# Antibody Fv variants against Paenibacillus HPr

The Fv covered a mixed surface on the phosphocarrier protein HPr from Paenibacillus. VH lay mainly over a patch rich in leucine and methionine, while VL met a more polar helix and the loop leading into it. Every structure and binding effect described here came from computation rather than measurement.

Target sequence: MRVHDVTVPEDLQPDHLQRIAQQASQFRSDIKIKFENERIQLDAKSLLGMMMLPLRRGTRVTVLAQGNDEEEALERIASLLERQEWRS

Starting Fv: VH: QVQLVQSGAEVKKPGASVKVSCKGSGYTFTDYLIHWVRQAPGQRLEWIGEISPEYGAPYYNQKFKGRVTLTVDISASTAYMELSSLRSEDTAVYYCARLPATDDGGLALDVWGQGTLVTVSS VL: DVVMTQSPLSLPVTPGEPASISCRSSQSLLGDAGTNLFNWYLQKPGQSPQLLIYGASNRFSGVPDRFSGSGSGTDFTLKISRVEAEDVGVYYCMQSFEYPYTFGQGTKVEIK

Backbone model:
Amino acid sequence: MRVHDVTVPEDLQPDHLQRIAQQASQFRSDIKIKFENERIQLDAKSLLGMMMLPLRRGTRVTVLAQGNDEEEALERIASLLERQEWRS
Amino acid sequence: QVQLVQSGAEVKKPGASVKVSCKGSGYTFTDYLIHWVRQAPGQRLEWIGEISPEYGAPYYNQKFKGRVTLTVDISASTAYMELSSLRSEDTAVYYCARLPATDDGGLALDVWGQGTLVTVSS
Amino acid sequence: DVVMTQSPLSLPVTPGEPASISCRSSQSLLGDAGTNLFNWYLQKPGQSPQLLIYGASNRFSGVPDRFSGSGSGTDFTLKISRVEAEDVGVYYCMQSFEYPYTFGQGTKVEIK
Repeated sequence: MRVHDVTVPEDLQPDHLQRIAQQASQFRSDIKIKFENERIQLDAKSLLGMMMLPLRRGTRVTVLAQGNDEEEALERIASLLERQEWRS
Repeated sequence: QVQLVQSGAEVKKPGASVKVSCKGSGYTFTDYLIHWVRQAPGQRLEWIGEISPEYGAPYYNQKFKGRVTLTVDISASTAYMELSSLRSEDTAVYYCARLPATDDGGLALDVWGQGTLVTVSS
Repeated sequence: DVVMTQSPLSLPVTPGEPASISCRSSQSLLGDAGTNLFNWYLQKPGQSPQLLIYGASNRFSGVPDRFSGSGSGTDFTLKISRVEAEDVGVYYCMQSFEYPYTFGQGTKVEIK
């Protein structure tokens, strides 16, 4: 199991949440988004899961990946959470 | 049969608050987000906000932030919208609608409540 | 906010004839996942809105095949191949690309 801490740089928008869920679903690993102060883990492969709690600017989360491709999965999902600036 | 059934029409004075209910039936309530949309007479539809039923976590249109509160009661399969400090321009039909969490398209509101007319007049 | 602009705003139609409604967004609605976060609704007289088309081109369950949606990015079209009397009402486009979700002005379709 691999983990990576992320501070969300901008509020995540619906199109970006859909992209994250679609990308996470391409990996064999289980991928979870954990909110530090709420003891809640959201399934990164589920769009509903990704929309359960707002991912606002400054939200601190931990990405957890466990499986054969966990390192690539962790890198990809953490990168997507950090790349809000490409929105026009 | 999937349904969202809303509470009845309300007449309010300026400065009051209103709380509209939206009861879901025929489906697993926690599998869908609940959205709130209003339509003033002769105006386009306007999105108010959304709430996740499982965690009670709302997201608001900034236009309404500070005046709107979205809540859920999972045990009653019911969502609520409360709008405070009412003004005459808040006169509208208020709808709840559900959003399925599918990744195959548009993030669309597939089932709508019947609407609740809220009239704000002196 | 994303601005959604419909045309025409009023569309008188003859039953049996085709109809076409356009919607333009102020920015691209093509999501990074390759789908358009764009939807069509119909509000029949005295009713709540009902979903017709999701993801720009997918007919919702139970919607007749005379309805079709097309377009991508900023320009979207709803077509009715042969208008029926039950198709009267106000048609709305909607974007779900970013918060707040926004709707077009509506296109009132009525029998002339």

Numbering is sequential along each chain. Binder residues are marked VH or VL, and unmarked residues belong to HPr. Each variant was made from the current lead, initially the starting Fv.

## VL T35->Q

VL T35, in CDR-L1, hydrogen-bonded to Q18 on the polar helix. With glutamine there, predicted affinity was about the same. The longer side chain kept that bond, suggesting that either polar residue could serve.

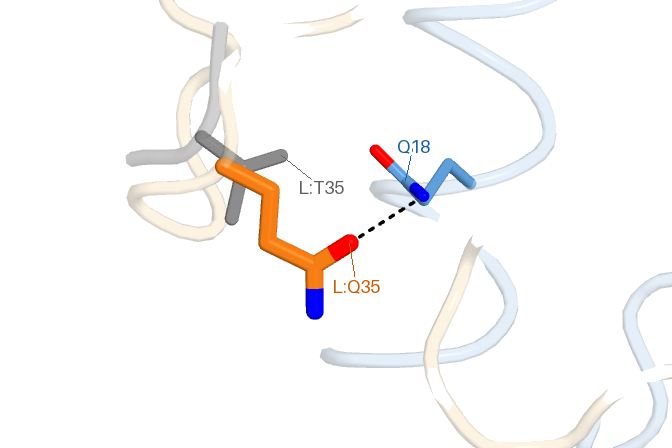
VL T35->Q beside Q18, with the old side chain gray, the new one orange and target residues blue. The close-ups each come from a single predicted structure, whose polar contacts are dashed; a bond that most other predictions lack is treated as absent in the text.

## VH A101->V

VH A101, in CDR-H3, rested against L47 and L48. The valine variant scored level with the current lead. It touched the same leucines, so its extra bulk apparently added little.

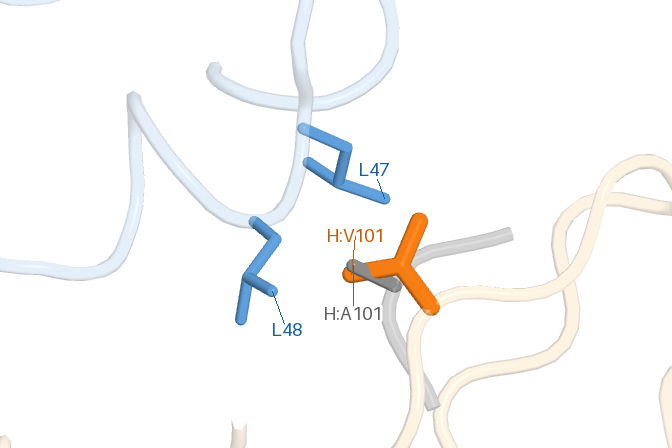
VH A101->V with target L47 and L48.

## VL L37->N

In CDR-L1, VL L37 lay against D15. Asparagine left the modelled interaction essentially unchanged. It exchanged that packing for a hydrogen bond to Q18, perhaps an even trade.

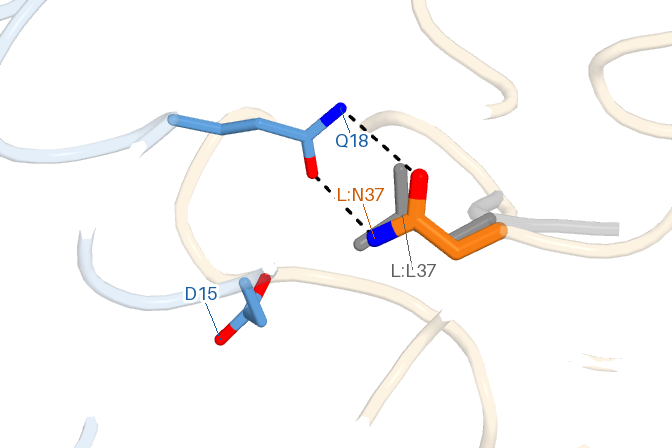
VL L37->N with target D15 and Q18.

## VL D32->Y

VL D32, also in CDR-L1, met R19 through packing and a backbone hydrogen bond, and sat near the like charge of D15. Tyrosine made no appreciable difference to predicted affinity. It still touched R19, while its backbone bonded to D15. Removing the possible repulsion brought no evident net gain.

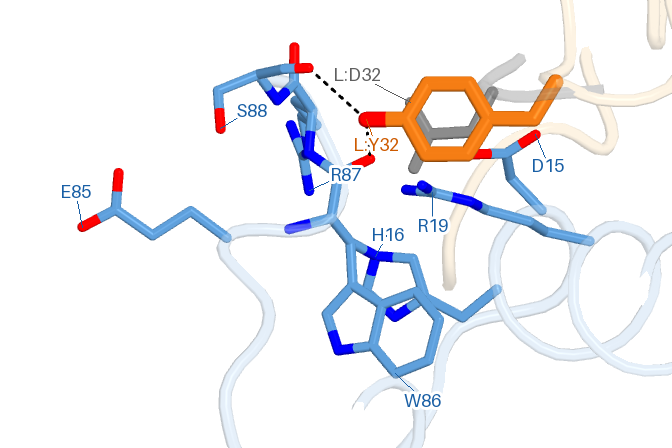
VL D32->Y with target residues including D15, R19 and R87.

## VH E54->L

VH E54, in CDR-H2, leaned on M52. The leucine variant scored above the starting Fv and became the current lead. The new side chain reached I40 and L42, VH L33 and VH P53 picked up M52, and VH Y55 shifted from I40 to F35, although some packing on L53 and P54 was lost. Leucine probably suited this greasy patch better than a carboxylate, which is costly to strip of water.

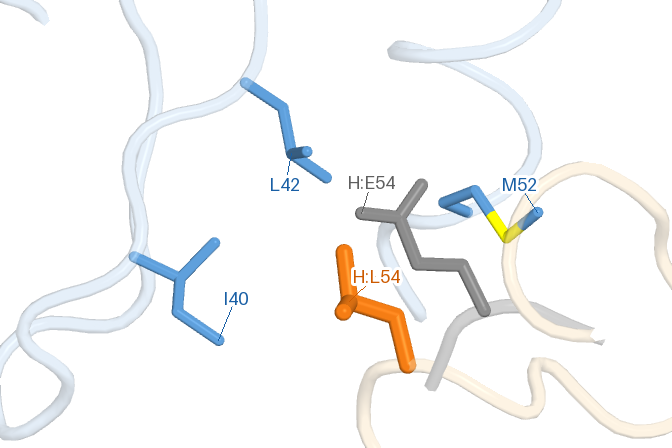
VH E54->L with target I40, L42 and M52.

## VL Y99->T

VL Y99, in CDR-L3, covered Q13 and P14 and bonded to Q13 through its backbone. Predicted affinity was lower with threonine. The backbone bond survived and a side-chain bond to Q13 appeared, but the packing vanished. The ring's broad contact was likely worth more than the added bond.

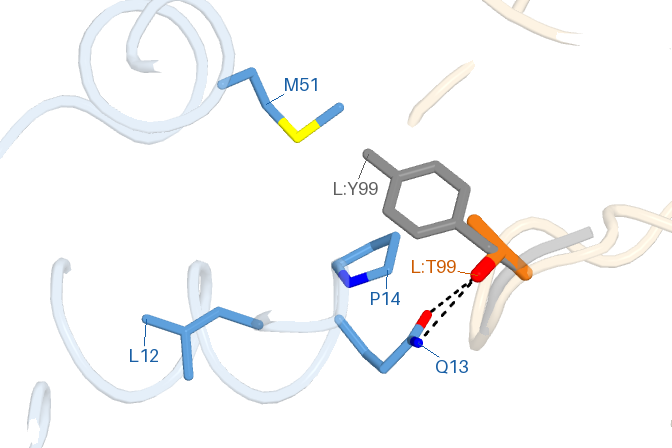
VL Y99->T with target L12, Q13, P14 and M51.

## VH P53->M

VH P53, in CDR-H2, touched M52. Methionine scored about even with the current lead. It found no lasting partner, and VH L54 left I40 and L42, while nearby residues regained I40, L53 and P54. These shifts may have cancelled out.

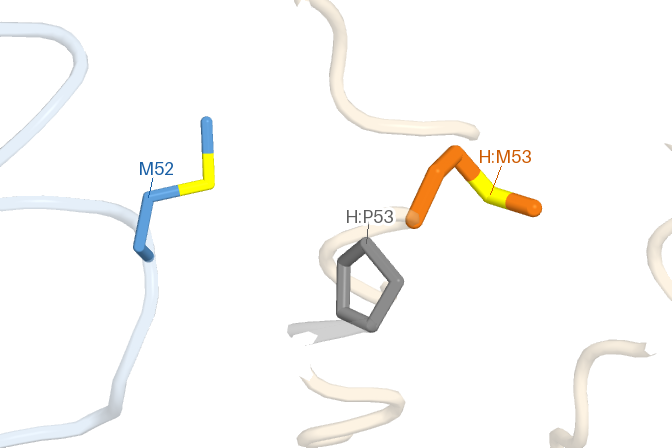
VH P53->M with target M52.

## VL Y101->R

VL Y101, in CDR-L3, sat against P14. By the model, the arginine variant was less likely to bind. Arginine only grazed P14 and M51, and a flexible, charged side chain was presumably a poor substitute for a ring on this nonpolar spot.

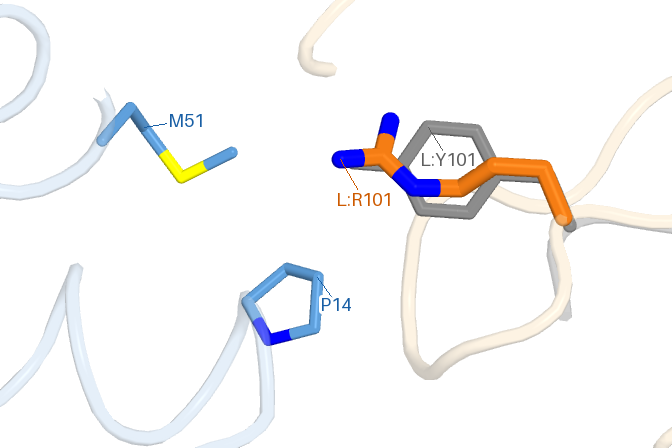
VL Y101->R with target P14 and M51.

## VH L107->A

VH L107, in CDR-H3, spanned P14, L47 and M51. Alanine scored far below the current lead. The complex could not be placed reliably, so its contacts were unknown. Shortening the side chain plausibly left a gap between the proline and the hydrophobic patch.

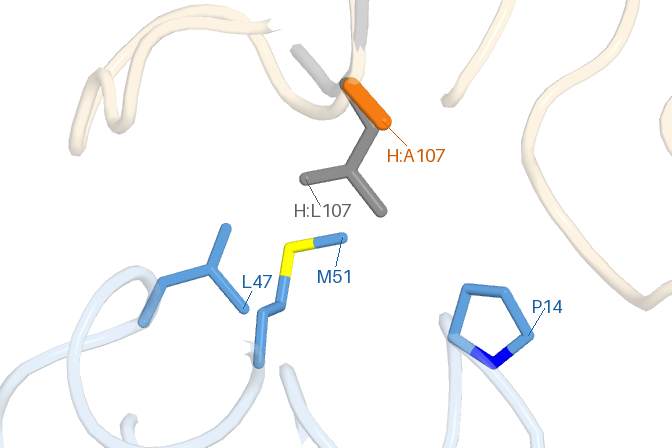
VH L107->A with target P14, L47 and M51.

## VL L37->V

In the current lead, VL L37 contacted both D15 and Q18. The modelled interaction got weaker with valine. It only brushed those residues, probably for lack of reach. Contacts also shifted across the interface, where VH L54 lost I40 and L42.

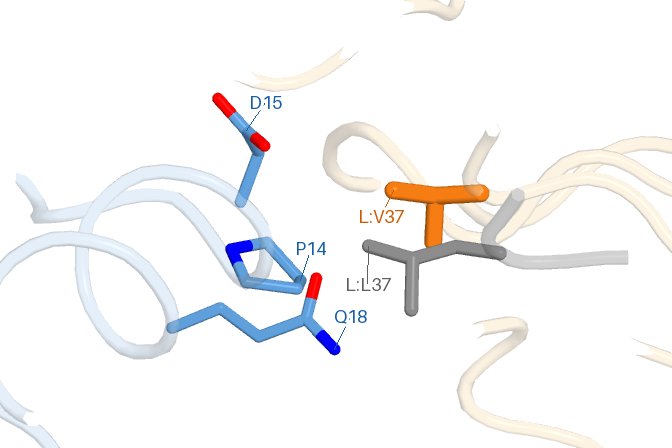
VL L37->V with target P14, D15 and Q18.

## VH P58->R

The backbone of VH P58, in CDR-H2, hydrogen-bonded to R56. Arginine lowered predicted affinity. No dependable arrangement emerged, but a positive charge near R56 or the loss of proline's rigidity could have been responsible.

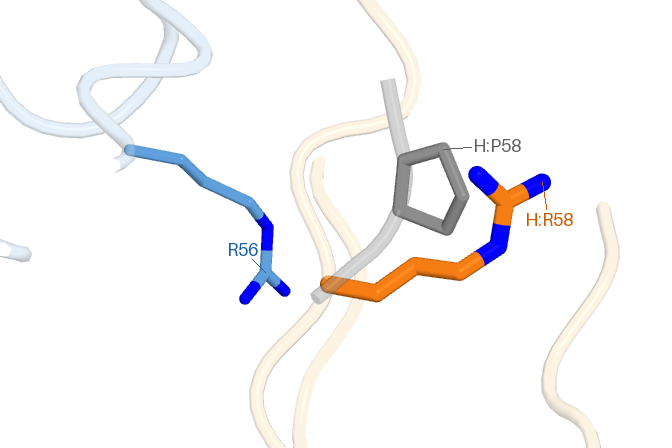
VH P58->R with target R56.

## VH Y55->K

VH Y55, in CDR-H2, nestled among F35, E38, L42, M52, L53 and P54 and hydrogen-bonded to the I40 backbone. The lysine variant scored below the current lead. Its binding geometry was uncertain, though a slender, charged chain seemed unlikely to fill the ring's largely hydrophobic niche.

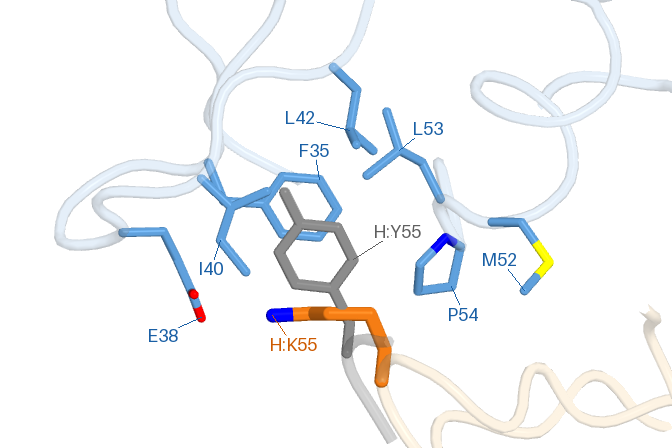
VH Y55->K with target residues including F35, I40, L42 and M52.

## VL D32->I

VL D32 lay against R19 in the current lead. Isoleucine made the Fv less likely to bind, by the model, and yielded no trustworthy structure. Because tyrosine had been tolerated in the starting Fv, the branched, wholly nonpolar side chain may have mattered more than the lost charge.

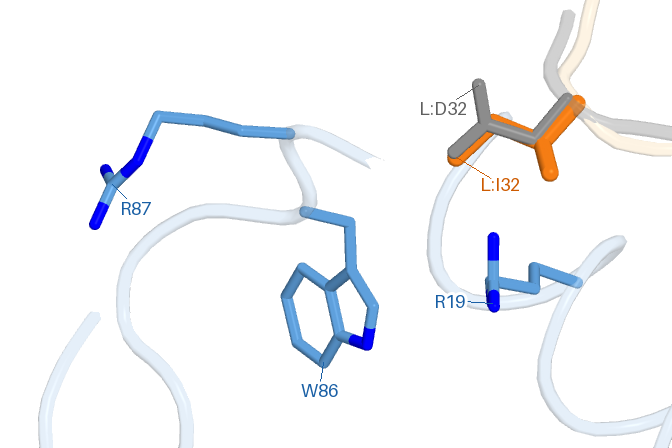
VL D32->I with target R19, W86 and R87.

## VL S96->F

VL S96, in CDR-L3, made only glancing contact with P14. Predicted affinity held steady with phenylalanine. Despite its size, the ring also just skimmed P14, apparently adding no useful packing. Elsewhere, VH Y32 replaced VH A101 against L48.

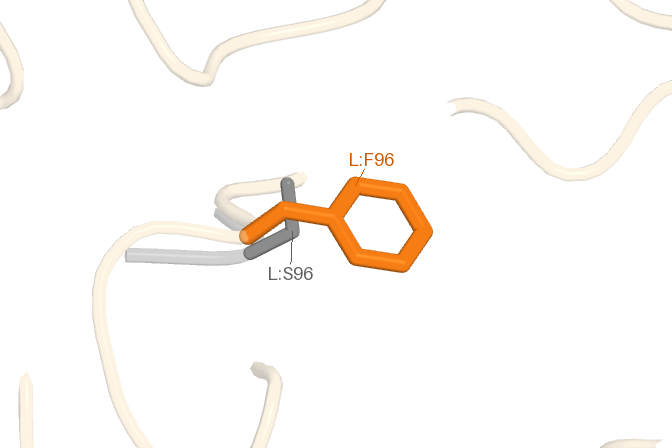
VL S96->F, with no target residue near enough to draw.

## VL L37->K

VL L37, still resting on D15 and Q18, was changed to lysine. The modelled interaction got much weaker. No reliable placement was available to explain why, and nearby D15 evidently did not make a positive charge welcome. Taken with asparagine and valine, the result suggested a preference for an uncharged side chain of roughly leucine's length.

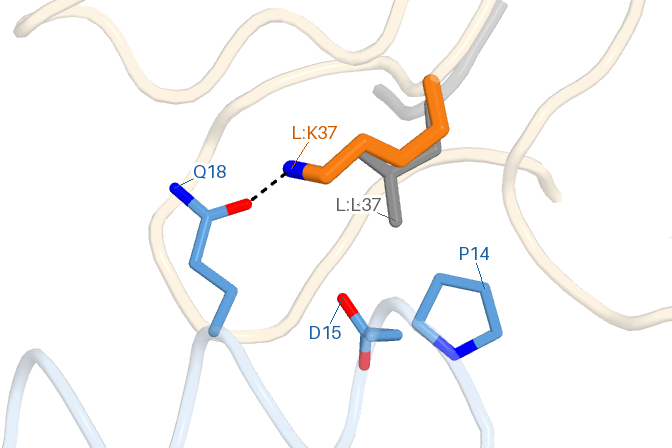
VL L37->K with target P14, D15 and Q18.

## VH P100->L

VH P100, in CDR-H3, had no persistent contact with HPr. Predicted affinity was higher with leucine, and this variant, which retained VH L54, became the current lead. Leucine made no steady contact either, and VH Y55 lost E38, so the contacts did not explain the gain. Altered loop shape or flexibility was one possibility.

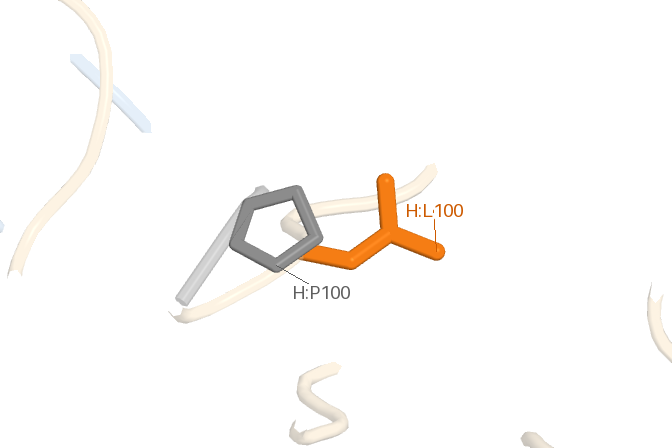
VH P100->L, with no target residue near enough to draw.

## VH T102->D

VH T102, in the same loop, also lacked a stable target partner. The aspartate variant scored above the current lead and replaced it. Aspartate itself scarcely reached L47, but neighbouring VH D103 gained a hydrogen bond to the L47 backbone. The benefit may therefore have come from repositioning the loop.

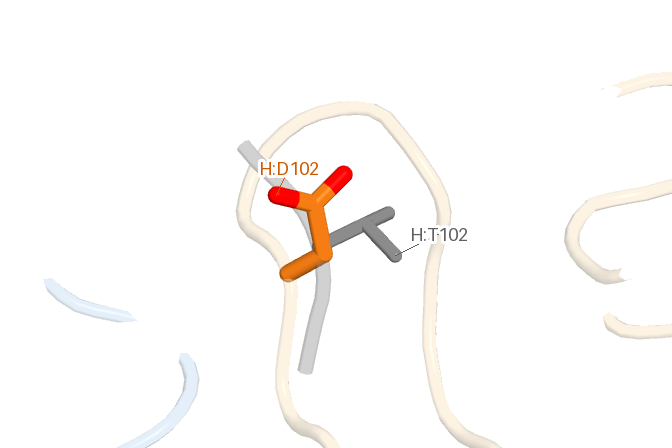
VH T102->D, with no target residue near enough to draw.

## VH E54->L, P100->L and T102->D together

The best design overall carried these three VH changes and the original VL. It scored far above the starting Fv, and its interface was predicted with moderate confidence.

Final Fv: VH: QVQLVQSGAEVKKPGASVKVSCKGSGYTFTDYLIHWVRQAPGQRLEWIGEISPLYGAPYYNQKFKGRVTLTVDISASTAYMELSSLRSEDTAVYYCARLLADDDGGLALDVWGQGTLVTVSS VL: DVVMTQSPLSLPVTPGEPASISCRSSQSLLGDAGTNLFNWYLQKPGQSPQLLIYGASNRFSGVPDRFSGSGSGTDFTLKISRVEAEDVGVYYCMQSFEYPYTFGQGTKVEIK

In this model VH L54 lay against M52 rather than I40 and L42, so its hydrophobic surroundings were more consistent than its exact partners. VL D32 formed a salt bridge with R87.

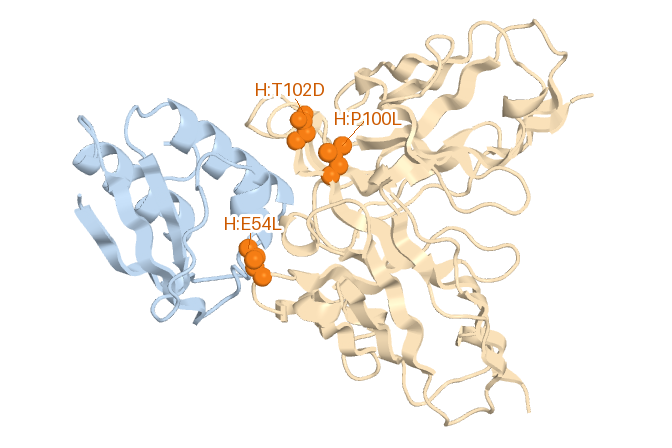
The whole final complex, with HPr pale blue, the Fv pale orange and the changed side chains as orange spheres.

## What HPr wanted from a binder

The predictions favored nonpolar cover for the hydrophobic patch: leucine at VH 54, an aromatic ring at VH 55, and leucine at VH 107 bridging P14, L47 and M51. Around P14 they favored keeping the tyrosines at VL 99 and VL 101. Proline was preferred to arginine at VH 58, beside R56. In CDR-H3, leucine at VH 100 and aspartate at VH 102 helped, probably indirectly.

Along the polar helix, VL 37 accepted leucine or asparagine but not valine or lysine, VL 35 took threonine or glutamine, and VL 32 took aspartate or tyrosine but not isoleucine. By the model, the main things to avoid were shrinking well-packed side chains and replacing contact residues with lysine or arginine, which lowered predicted affinity wherever it was tried.